Editing an antibody Fv against a polyketide cyclase family protein

The target was a polyketide cyclase/dehydrase/lipid transport protein from Actinomycetes.

Target sequence: MRRHLEVCGPRDAADVWDRYVRPARWAEWSPQIRSVDYAEPELRERTGGVVHGPFGVRARFFVARVSPPQSWLWDVFVAGAAVELSHRVEPVAEGTRTTLTIRGPGPLVLPYVPLARLALRRLVSD

Starting Fv, numbered sequentially along each chain: VH: QVQLVQSGAEVKKPGASVKVSCKASGYTPDLLIIHWVRQAPGQGLEWMGYILIELGLAKYNEKFRGKATMTSDTSASTAYMELSSLRSDDTAVYYCAREGKKSDAFAYWGQGTTVTVSS VL: DIVMTQSPSTLSASVGDRVTITCKASQDIDKFLAWYQQKPGKAPKLLISDASRLQSGVPSRFSGSGSGTEFTLTISSLQPDDFATYFCQQYFENPLTFGQGTKLEIK

Folding the sequences together gives this model.
């Protein structure tokens, strides 16, 4: 299953990018993330970590690609399956346009879409 | 020096299974990812998925879900791919591949393992 | 899935010729494209990554260009060792996909 999200907001694209590539900042804008175990201050290709959600939920992840300052791709391993998340950042006149493509099993992707949309709205907000 | 060495050729009957191995040498401190790629006779290349050897975590191309099972042995730096319920159209060369240091392109390839399925 | 379409499927050329192989992606893949060379009975060999970055040890007569949806591999002066099959491959998103291949044959 594939879902594509696009959200625009006033936040500067460089700061949106910084929010993406610093896992310690993910809990600031992503409502489903309480904390992240990651060994480096910024994302690097071919590294991994753990996202901690509510109720003790843990998801391992793998950072497949980081292309500053425009895009990154990661795989999140949940319930024995991988969900692929592909992020893009584009500066526009009034701030930033973000896109997210989500691929994976329907039972994992469909419930995540509203959470992801909320997270993207918070990501690009002042 | 990075090298990927695969197990030898296999001949199987329909309905059987086969397990192909790929041993990585020249280990680096980064997570070791092994991709699997198949090539049917006279055909192009198809990506089957990857495994993170140290974590035993695999991602599959949906086309091969249920056909392929990827596992690993971290102490031996070895990835395995098992193909189940073999059919004649599973006859192919199966490659393992690894990304290069500077890009996600496949800079390192195993020599390939020929799997022949015939009745 | 991103479909990679190569043209031509077969190309006949002579030693010394300049040849161009084209790869078209079904969607924008930025620069995340590789070119591989494969000879019969052998594994593919990486020639170019990120559309234009020449892999170490690959002769400078090979070059790549393009971004977005259209990409080219050029061999400026064909050598006997260059007769092989060439594949493009996108690594913008999963599943990773290859072009169908271009067989470069001696004329």
């Amino acid at each position: 299953m594939r879902r594509h999200l696009e959200v625009c907001g006033p936040r500067d694209a460089a700061d949106v990018w910084d929010r993406y590539v610093r896992p310690a900042r993910w809990a600031e804008w992503s409502p489903q993330i309480r904390s992240v175990d990651y060994a480096e201050p910024e994302l690097r290709e071919r590294t991994g970590g753990v996202v901690h959600g509510p109720f003790g939920v843990r998801a391992r992840f793998f950072v497949a690609r980081v292309s500053p300052p425009q895009s990154w791709l990661w795989d999140v391993f949940v319930a024995g399956a991988a969900v692929e998340l592909s992020h893009r950042v584009e500066p526009v006149a009034e701030g930033t346009r973000t896109t997210l493509t989500i691929r994976g099993p329907g039972p994992l992707v469909l419930p995540y879409v509203p959470l992801a949309r909320l997270a993207l709205r918070r990501l690009v907000s002042d | 020096q990075v090298q990927l060495v695969q197990s030898g050729a296999e001949v199987k009957k329909p309905g059987a299974s086969v397990k192909v191995s790929c041993k990585a040498s020249g280990y680096t401190p980064d997570l070791l990812i092994i991709h699997w790629v198949r090539q049917a006779p006279g055909q192009g290349l198809e990506w089957m998925g990857y495994i993170l050897i140290e974590l035993g975590l695999a991602k599959y191309n949906e086309k091969f879900r249920g056909k392929a099972t990827m596992t690993s042995d971290t102490s031996a730096s070895t990835a395995y791919m098992e193909l189940s319920s073999l059919r004649s159209d599973d006859t192919a060369v199966y490659y393992c591949a690894r990304e290069g240091k500077k890009s996600d392109a496949f800079a390192y390839w195993g020599q390939g393992t020929t799997v022949t399925v015939s009745s | 899935d991103i479909v990679m379409t190569q043209s031509p499927s077969t190309l006949s050329a002579s030693v010394g010729d300049r040849v161009t192989i084209t790869c078209k992606a079904s969607q924008d893949i930025d620069k995340f494209l590789a070119w591989y060379q494969q000879k019969p009975g052998k594994a593919p060999k990486l020639l170019i990554s990120d559309a234009s970055r020449l892999q170490s040890g690959v002769p400078s007569r090979f070059s790549g260009s393009g971004s977005g949806t259209e990409f080219t591999l050029t061999i400026s002066s064909l050598q006997p060792d260059d007769f092989a099959t060439y594949f493009c491959q996108q690594y913008f998103e999963n599943p990773l996909t290859f072009g169908q291949g271009t067989k470069l044959e001696i004329k």

All structures and binding changes described here were computed, and none was checked by measurement.

1. The first trial tried VH I33L/D104H with VL F92D; predicted binding rose sharply over the start. VH D104 had sat near the like-charged target E45, whereas histidine rested against target R65, probably relieving a repulsion. VL 92 traded a backbone hydrogen bond to that arginine for a salt bridge. VH 33 stayed against target F62, and VH L31 gained a backbone-to-backbone hydrogen bond with target R46. No edit could be credited alone, and all three entered the running best.

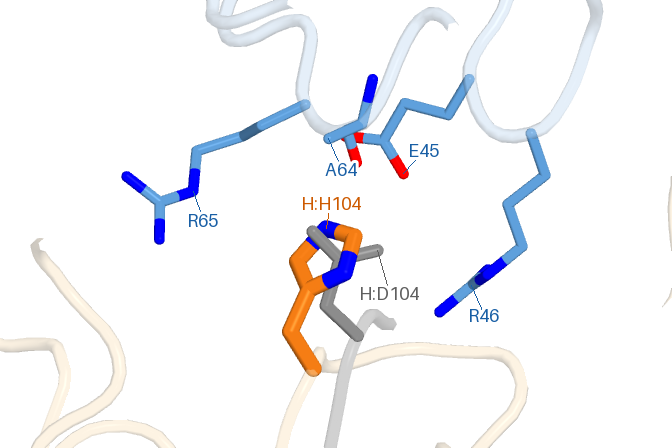
VH D104H beside target E45, R46, A64 and R65, with the old side chain gray, the new one orange and target residues blue. These views use one predicted model apiece and draw its polar contacts as dashes; the text goes by what most predictions agree on, which may be fewer bonds.

2. VH D30W with VL F32Y/N94D left predicted affinity far below the running best. VH D30 had formed a salt bridge with target R44, VL F32 had lain against target R65, and VL N94 had hydrogen-bonded to target E84. The variant could not be placed reliably, so its contacts were unknown. Removing a salt bridge and setting an acid beside target E84 were both plausible costs.

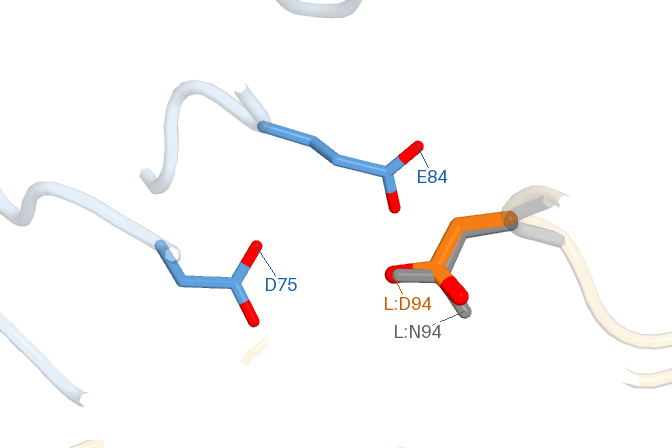
VL N94D, overlaid on the earlier design's pose, near target D75 and E84.

3. The verdict on VH L31A was greatly reduced predicted binding. Leucine had packed against target T47 and F62, while alanine only grazed target R46 and F62. VH Y50 also lost contact with target F77. A methyl group was apparently too short to cover this patch.

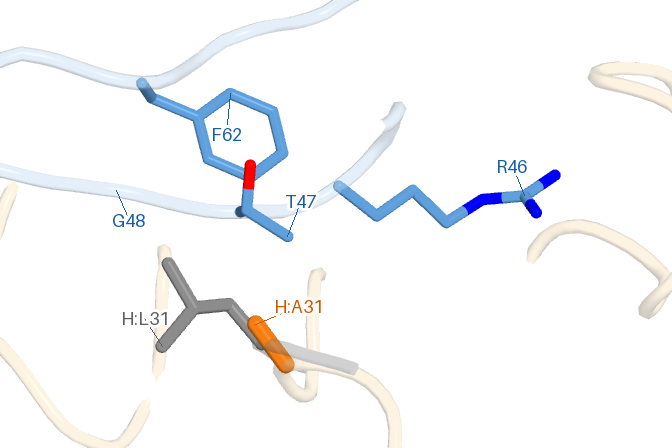
VH L31A with target R46, T47, G48 and F62.

4. With VH L52Q, modelled binding dropped steeply. Leucine had touched both target F62 and F77, but glutamine kept only F62. Contacts also vanished between VH Y50 and target F77, VH K59 and target A82, and VL D1 and target R103. A polar amide probably suited this aromatic surface poorly.

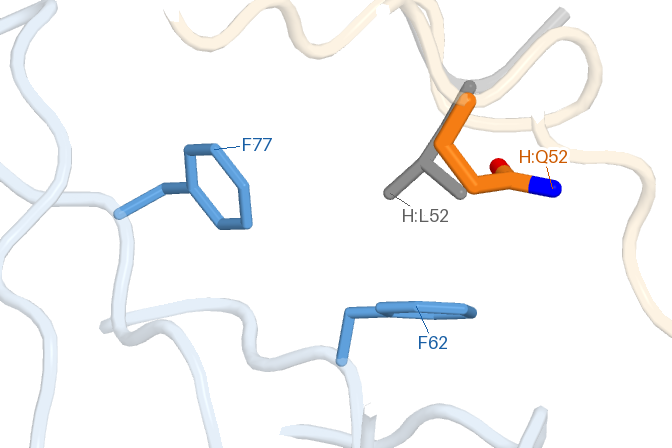
VH L52Q with target F62 and F77.

5. VH L31Q diminished predicted affinity versus the running best. Glutamine still reached target F62, but lacked leucine's packing on target T47 and its backbone bond to target R46. The penalty was milder than alanine's, suggesting that length helped but did not replace a branched, nonpolar shape.

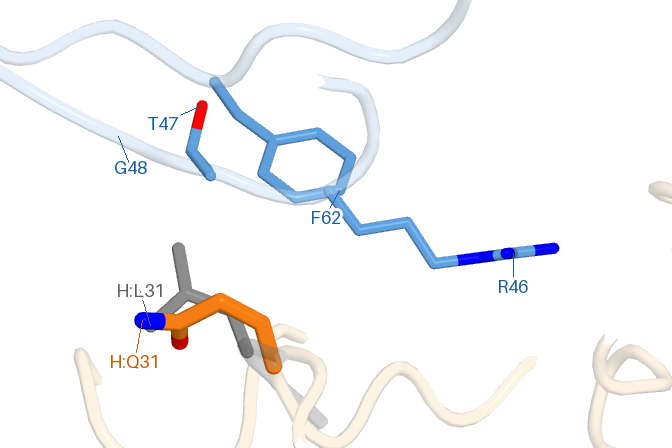
VH L31Q with target R46, T47, G48 and F62.

6. For VH Y50K, the computed verdict was much weaker binding. Tyrosine had hydrogen-bonded to target D75 while its ring met target F77. Lysine formed a salt bridge with D75 instead, and VH K59 lost its bridges to target D75 and E84. The new charge seemed to displace an existing partner while sacrificing ring packing.

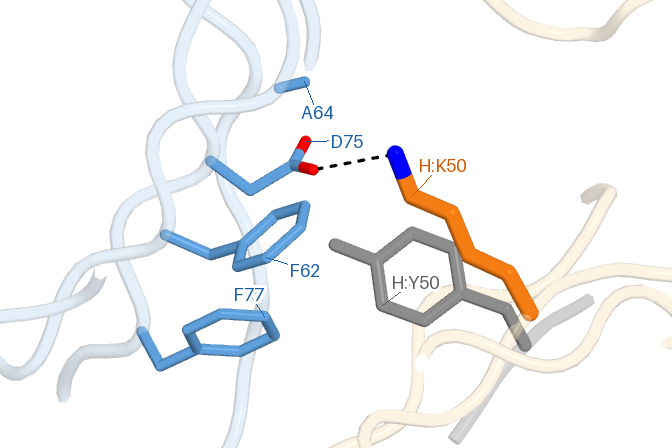
VH Y50K with target F62, A64, D75 and F77.

7. This trial tried VH L33I/E99D with VL Y91D; binding fell, per the model. VH 33 still touched target F62, VH 99 still paired with target R46, and the VL 91 backbone still bonded to target R65. These contacts did not explain the loss or single out an edit.

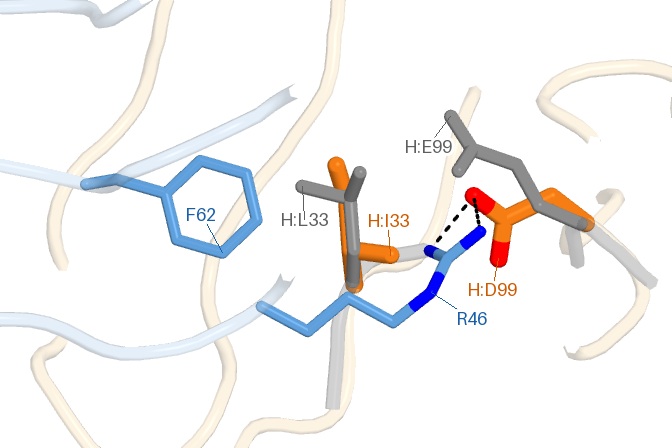
VH L33I/E99D with target R46 and F62.

8. VL Q27E retained about the predicted affinity of the running best and was not carried forward. Glutamine had only brushed target R2, whereas glutamate formed a salt bridge with it. The attraction may have been offset by the cost of drawing charged groups away from water.

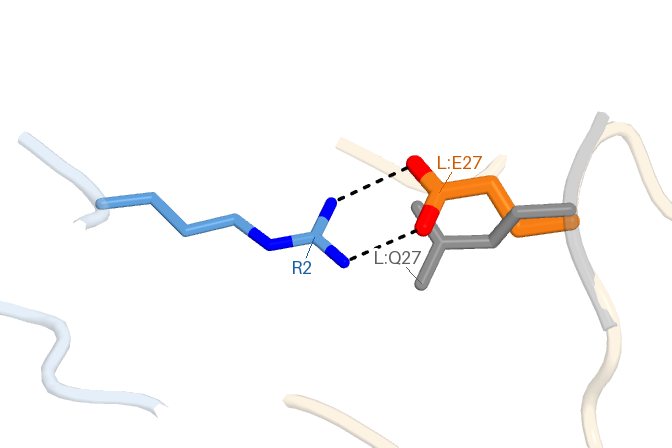
VL Q27E with target R2.

9. The verdict on VH L33P was improved predicted binding, and proline joined the running best. Like leucine, it lay against target F62. Neighbouring VH L32 gained contact with target R46, while VH L52 lost contact with target F77. Proline restricts backbone rotation, so it may have held the loop in a favorable shape.

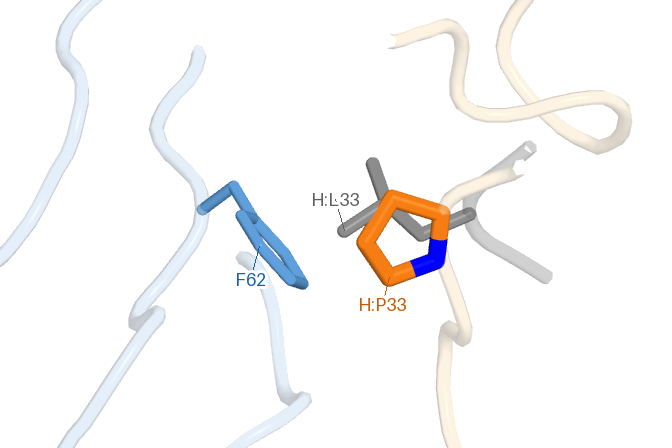
VH L33P with target F62.

10. VH L52Q was tried again, now alongside VH P33; modelled binding fell sharply. Both leucine and glutamine touched target F62, but the adjacent loop suffered. VH D30 lost its contacts with target R44 and R46, and VH L31 lost its backbone bond to R46. This suggested that VH L52 helped seat that loop.

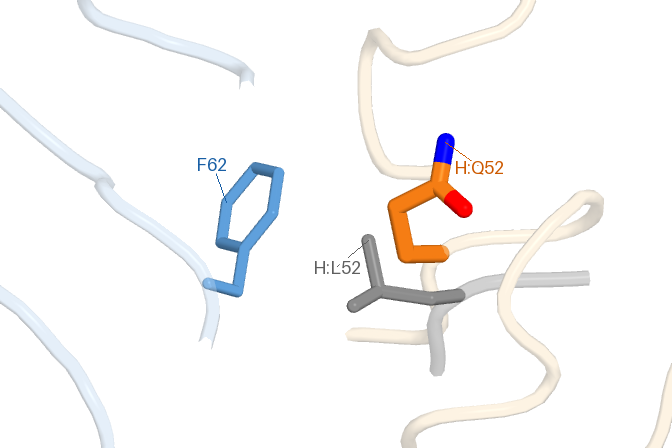
VH L52Q with target F62.

11. After VL D92V, predicted affinity stayed about level with the running best, which kept aspartate. Valine gave up the salt bridge and backbone bond to target R65, making only glancing contact with it and target L73. VL E93 also lost its bridge to target R2. These polar contacts apparently contributed little on balance.

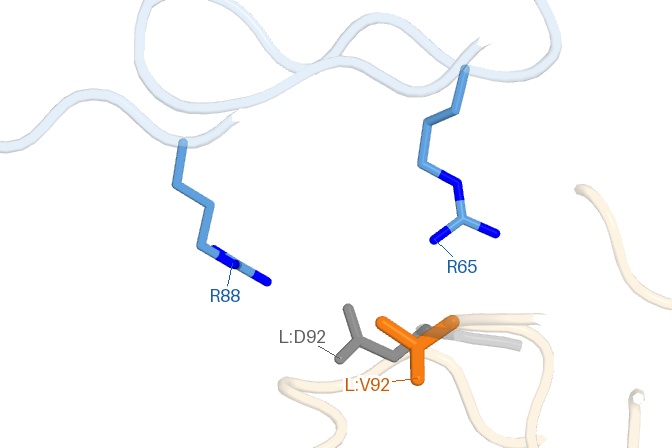
VL D92V with target R65 and R88.

12. For VH L52I/K101E with VL D92H, the verdict was essentially unchanged predicted binding, and none was kept. Isoleucine preserved the packing on target F62, and VH 101 kept its backbone bond to target R46 despite the charge reversal. Histidine held the backbone bond to target R65 without the salt bridge, and VL F32 slipped off that arginine. The set seemed tolerated, though opposing effects could have cancelled.

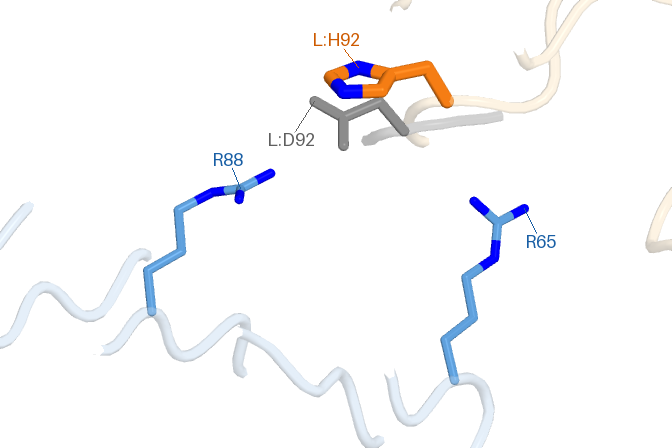
VL D92H with target R65 and R88.

13. With VH G100S, binding held steady in the model, and glycine stayed. Both residues hydrogen-bonded to target R46 through the backbone, which probably explained why adding a small side chain mattered little.

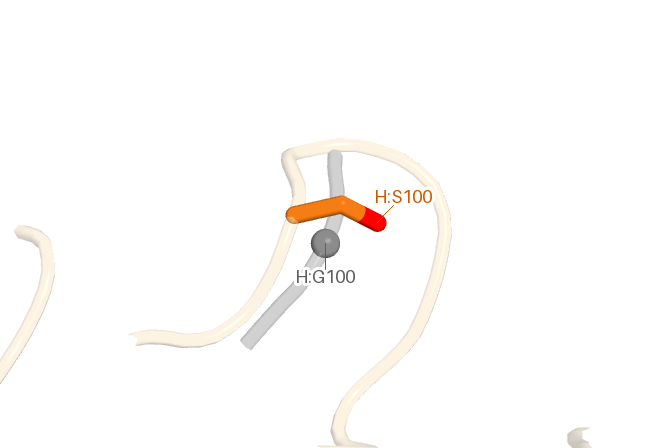
VH G100S, with no target residue near enough to draw.

14. VH L52F put predicted affinity far below the running best. Phenylalanine kept the contact with target F62 and added target F77. Yet VH D30 and L31 lost the same contacts with target R44 and R46 as in trial 10. The bulkier ring may have unsettled their loop, so being hydrophobic did not appear sufficient here.

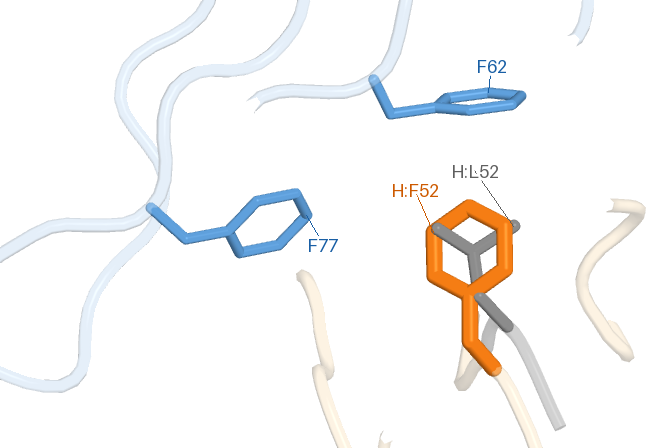
VH L52F with target F62 and F77.

15. The verdict on VH Y50H/L57W/E99D was greatly reduced predicted binding. Histidine made no lasting contact where tyrosine had engaged target F62, D75 and F77. Tryptophan added target F61 and F62 to leucine's contacts with R60 and F77, and aspartate kept the bridge to target R46. Meanwhile VH D30, P33 and L55 lost packing on target R46, F62 and R60, respectively. Losing tyrosine was a plausible cause, but it was not isolated.

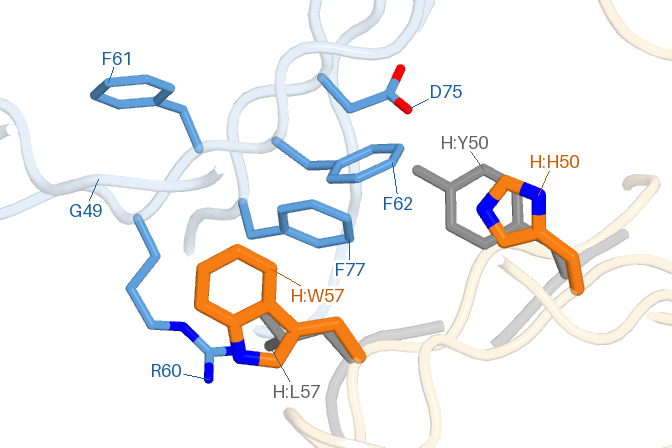
VH Y50H/L57W with target R60, F61, F62, D75 and F77.

16. This trial tried VL N94G; predicted binding rose, and glycine entered the running best. Asparagine had packed against target E84 and hydrogen-bonded to it. Glycine bonded to E84 through its backbone and kept the backbone bond to target R103. VL P95 now rested on that arginine, and VH L52 regained target F77. Removing the side chain may have let the loop settle closer.

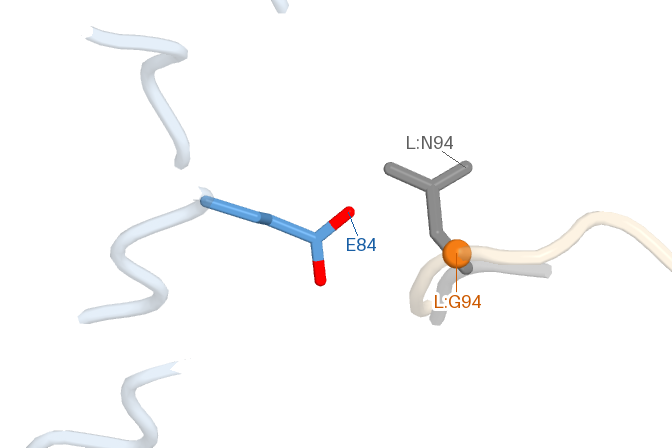
VL N94G with target E84.

17. VH K101R roughly retained the computed affinity of the running best and was not adopted. Arginine made the same backbone bond to target R46 as lysine, although VH L52 lost contact with target F77. As in trial 12, the side chain at VH 101 seemed to matter little.

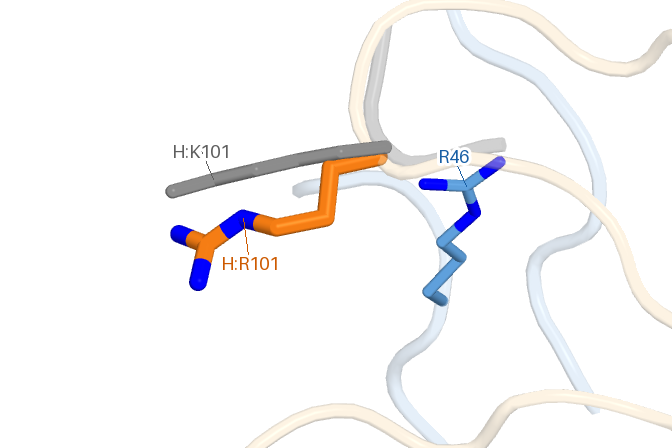
VH K101R with target R46.

The best design overall came from trial 16 and carried VH I33P/D104H and VL F92D/N94G. It was predicted to bind far better than the start, with a confidently modelled interface.

Final sequence: VH: QVQLVQSGAEVKKPGASVKVSCKASGYTPDLLPIHWVRQAPGQGLEWMGYILIELGLAKYNEKFRGKATMTSDTSASTAYMELSSLRSDDTAVYYCAREGKKSHAFAYWGQGTTVTVSS VL: DIVMTQSPSTLSASVGDRVTITCKASQDIDKFLAWYQQKPGKAPKLLISDASRLQSGVPSRFSGSGSGTEFTLTISSLQPDDFATYFCQQYDEGPLTFGQGTKLEIK

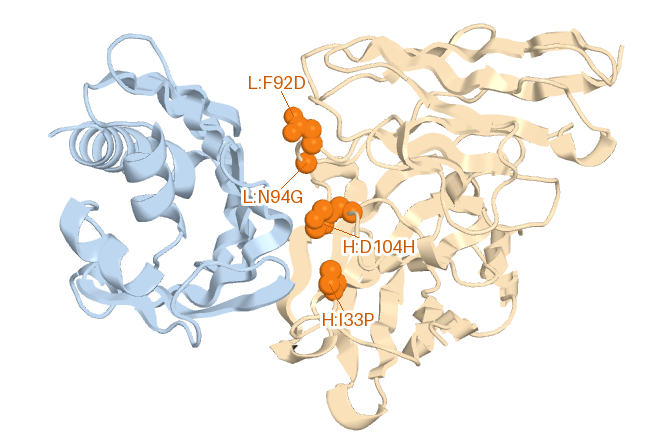
The final complex, with the target pale blue, the binder pale orange and side chains that differ from the start as orange spheres.

The predictions favored well-fitted nonpolar side chains over target F62 and F77: leucine at VH 31, proline at VH 33 and leucine at VH 52, where isoleucine was tolerated in combination. At VH 50 they favored tyrosine, which supplied both ring packing and a hydrogen bond to target D75.

Around that patch, the favored design paired VH D30 and E99 with target R44 and R46, and VH K59 with target D75 and E84. It placed histidine rather than an acid at VH 104, where it hydrogen-bonded to target E45 and R46, though that edit was never tested alone. Glycine was preferred at VL 94, while VH 100, VH 101, VL 27 and VL 92 appeared permissive.

The predictions argued against small or polar residues at VH 31, polar or aromatic ones at VH 52, and replacing VH Y50. An added salt bridge or ring contact did not by itself improve predicted binding, particularly when neighbouring contacts were lost in exchange.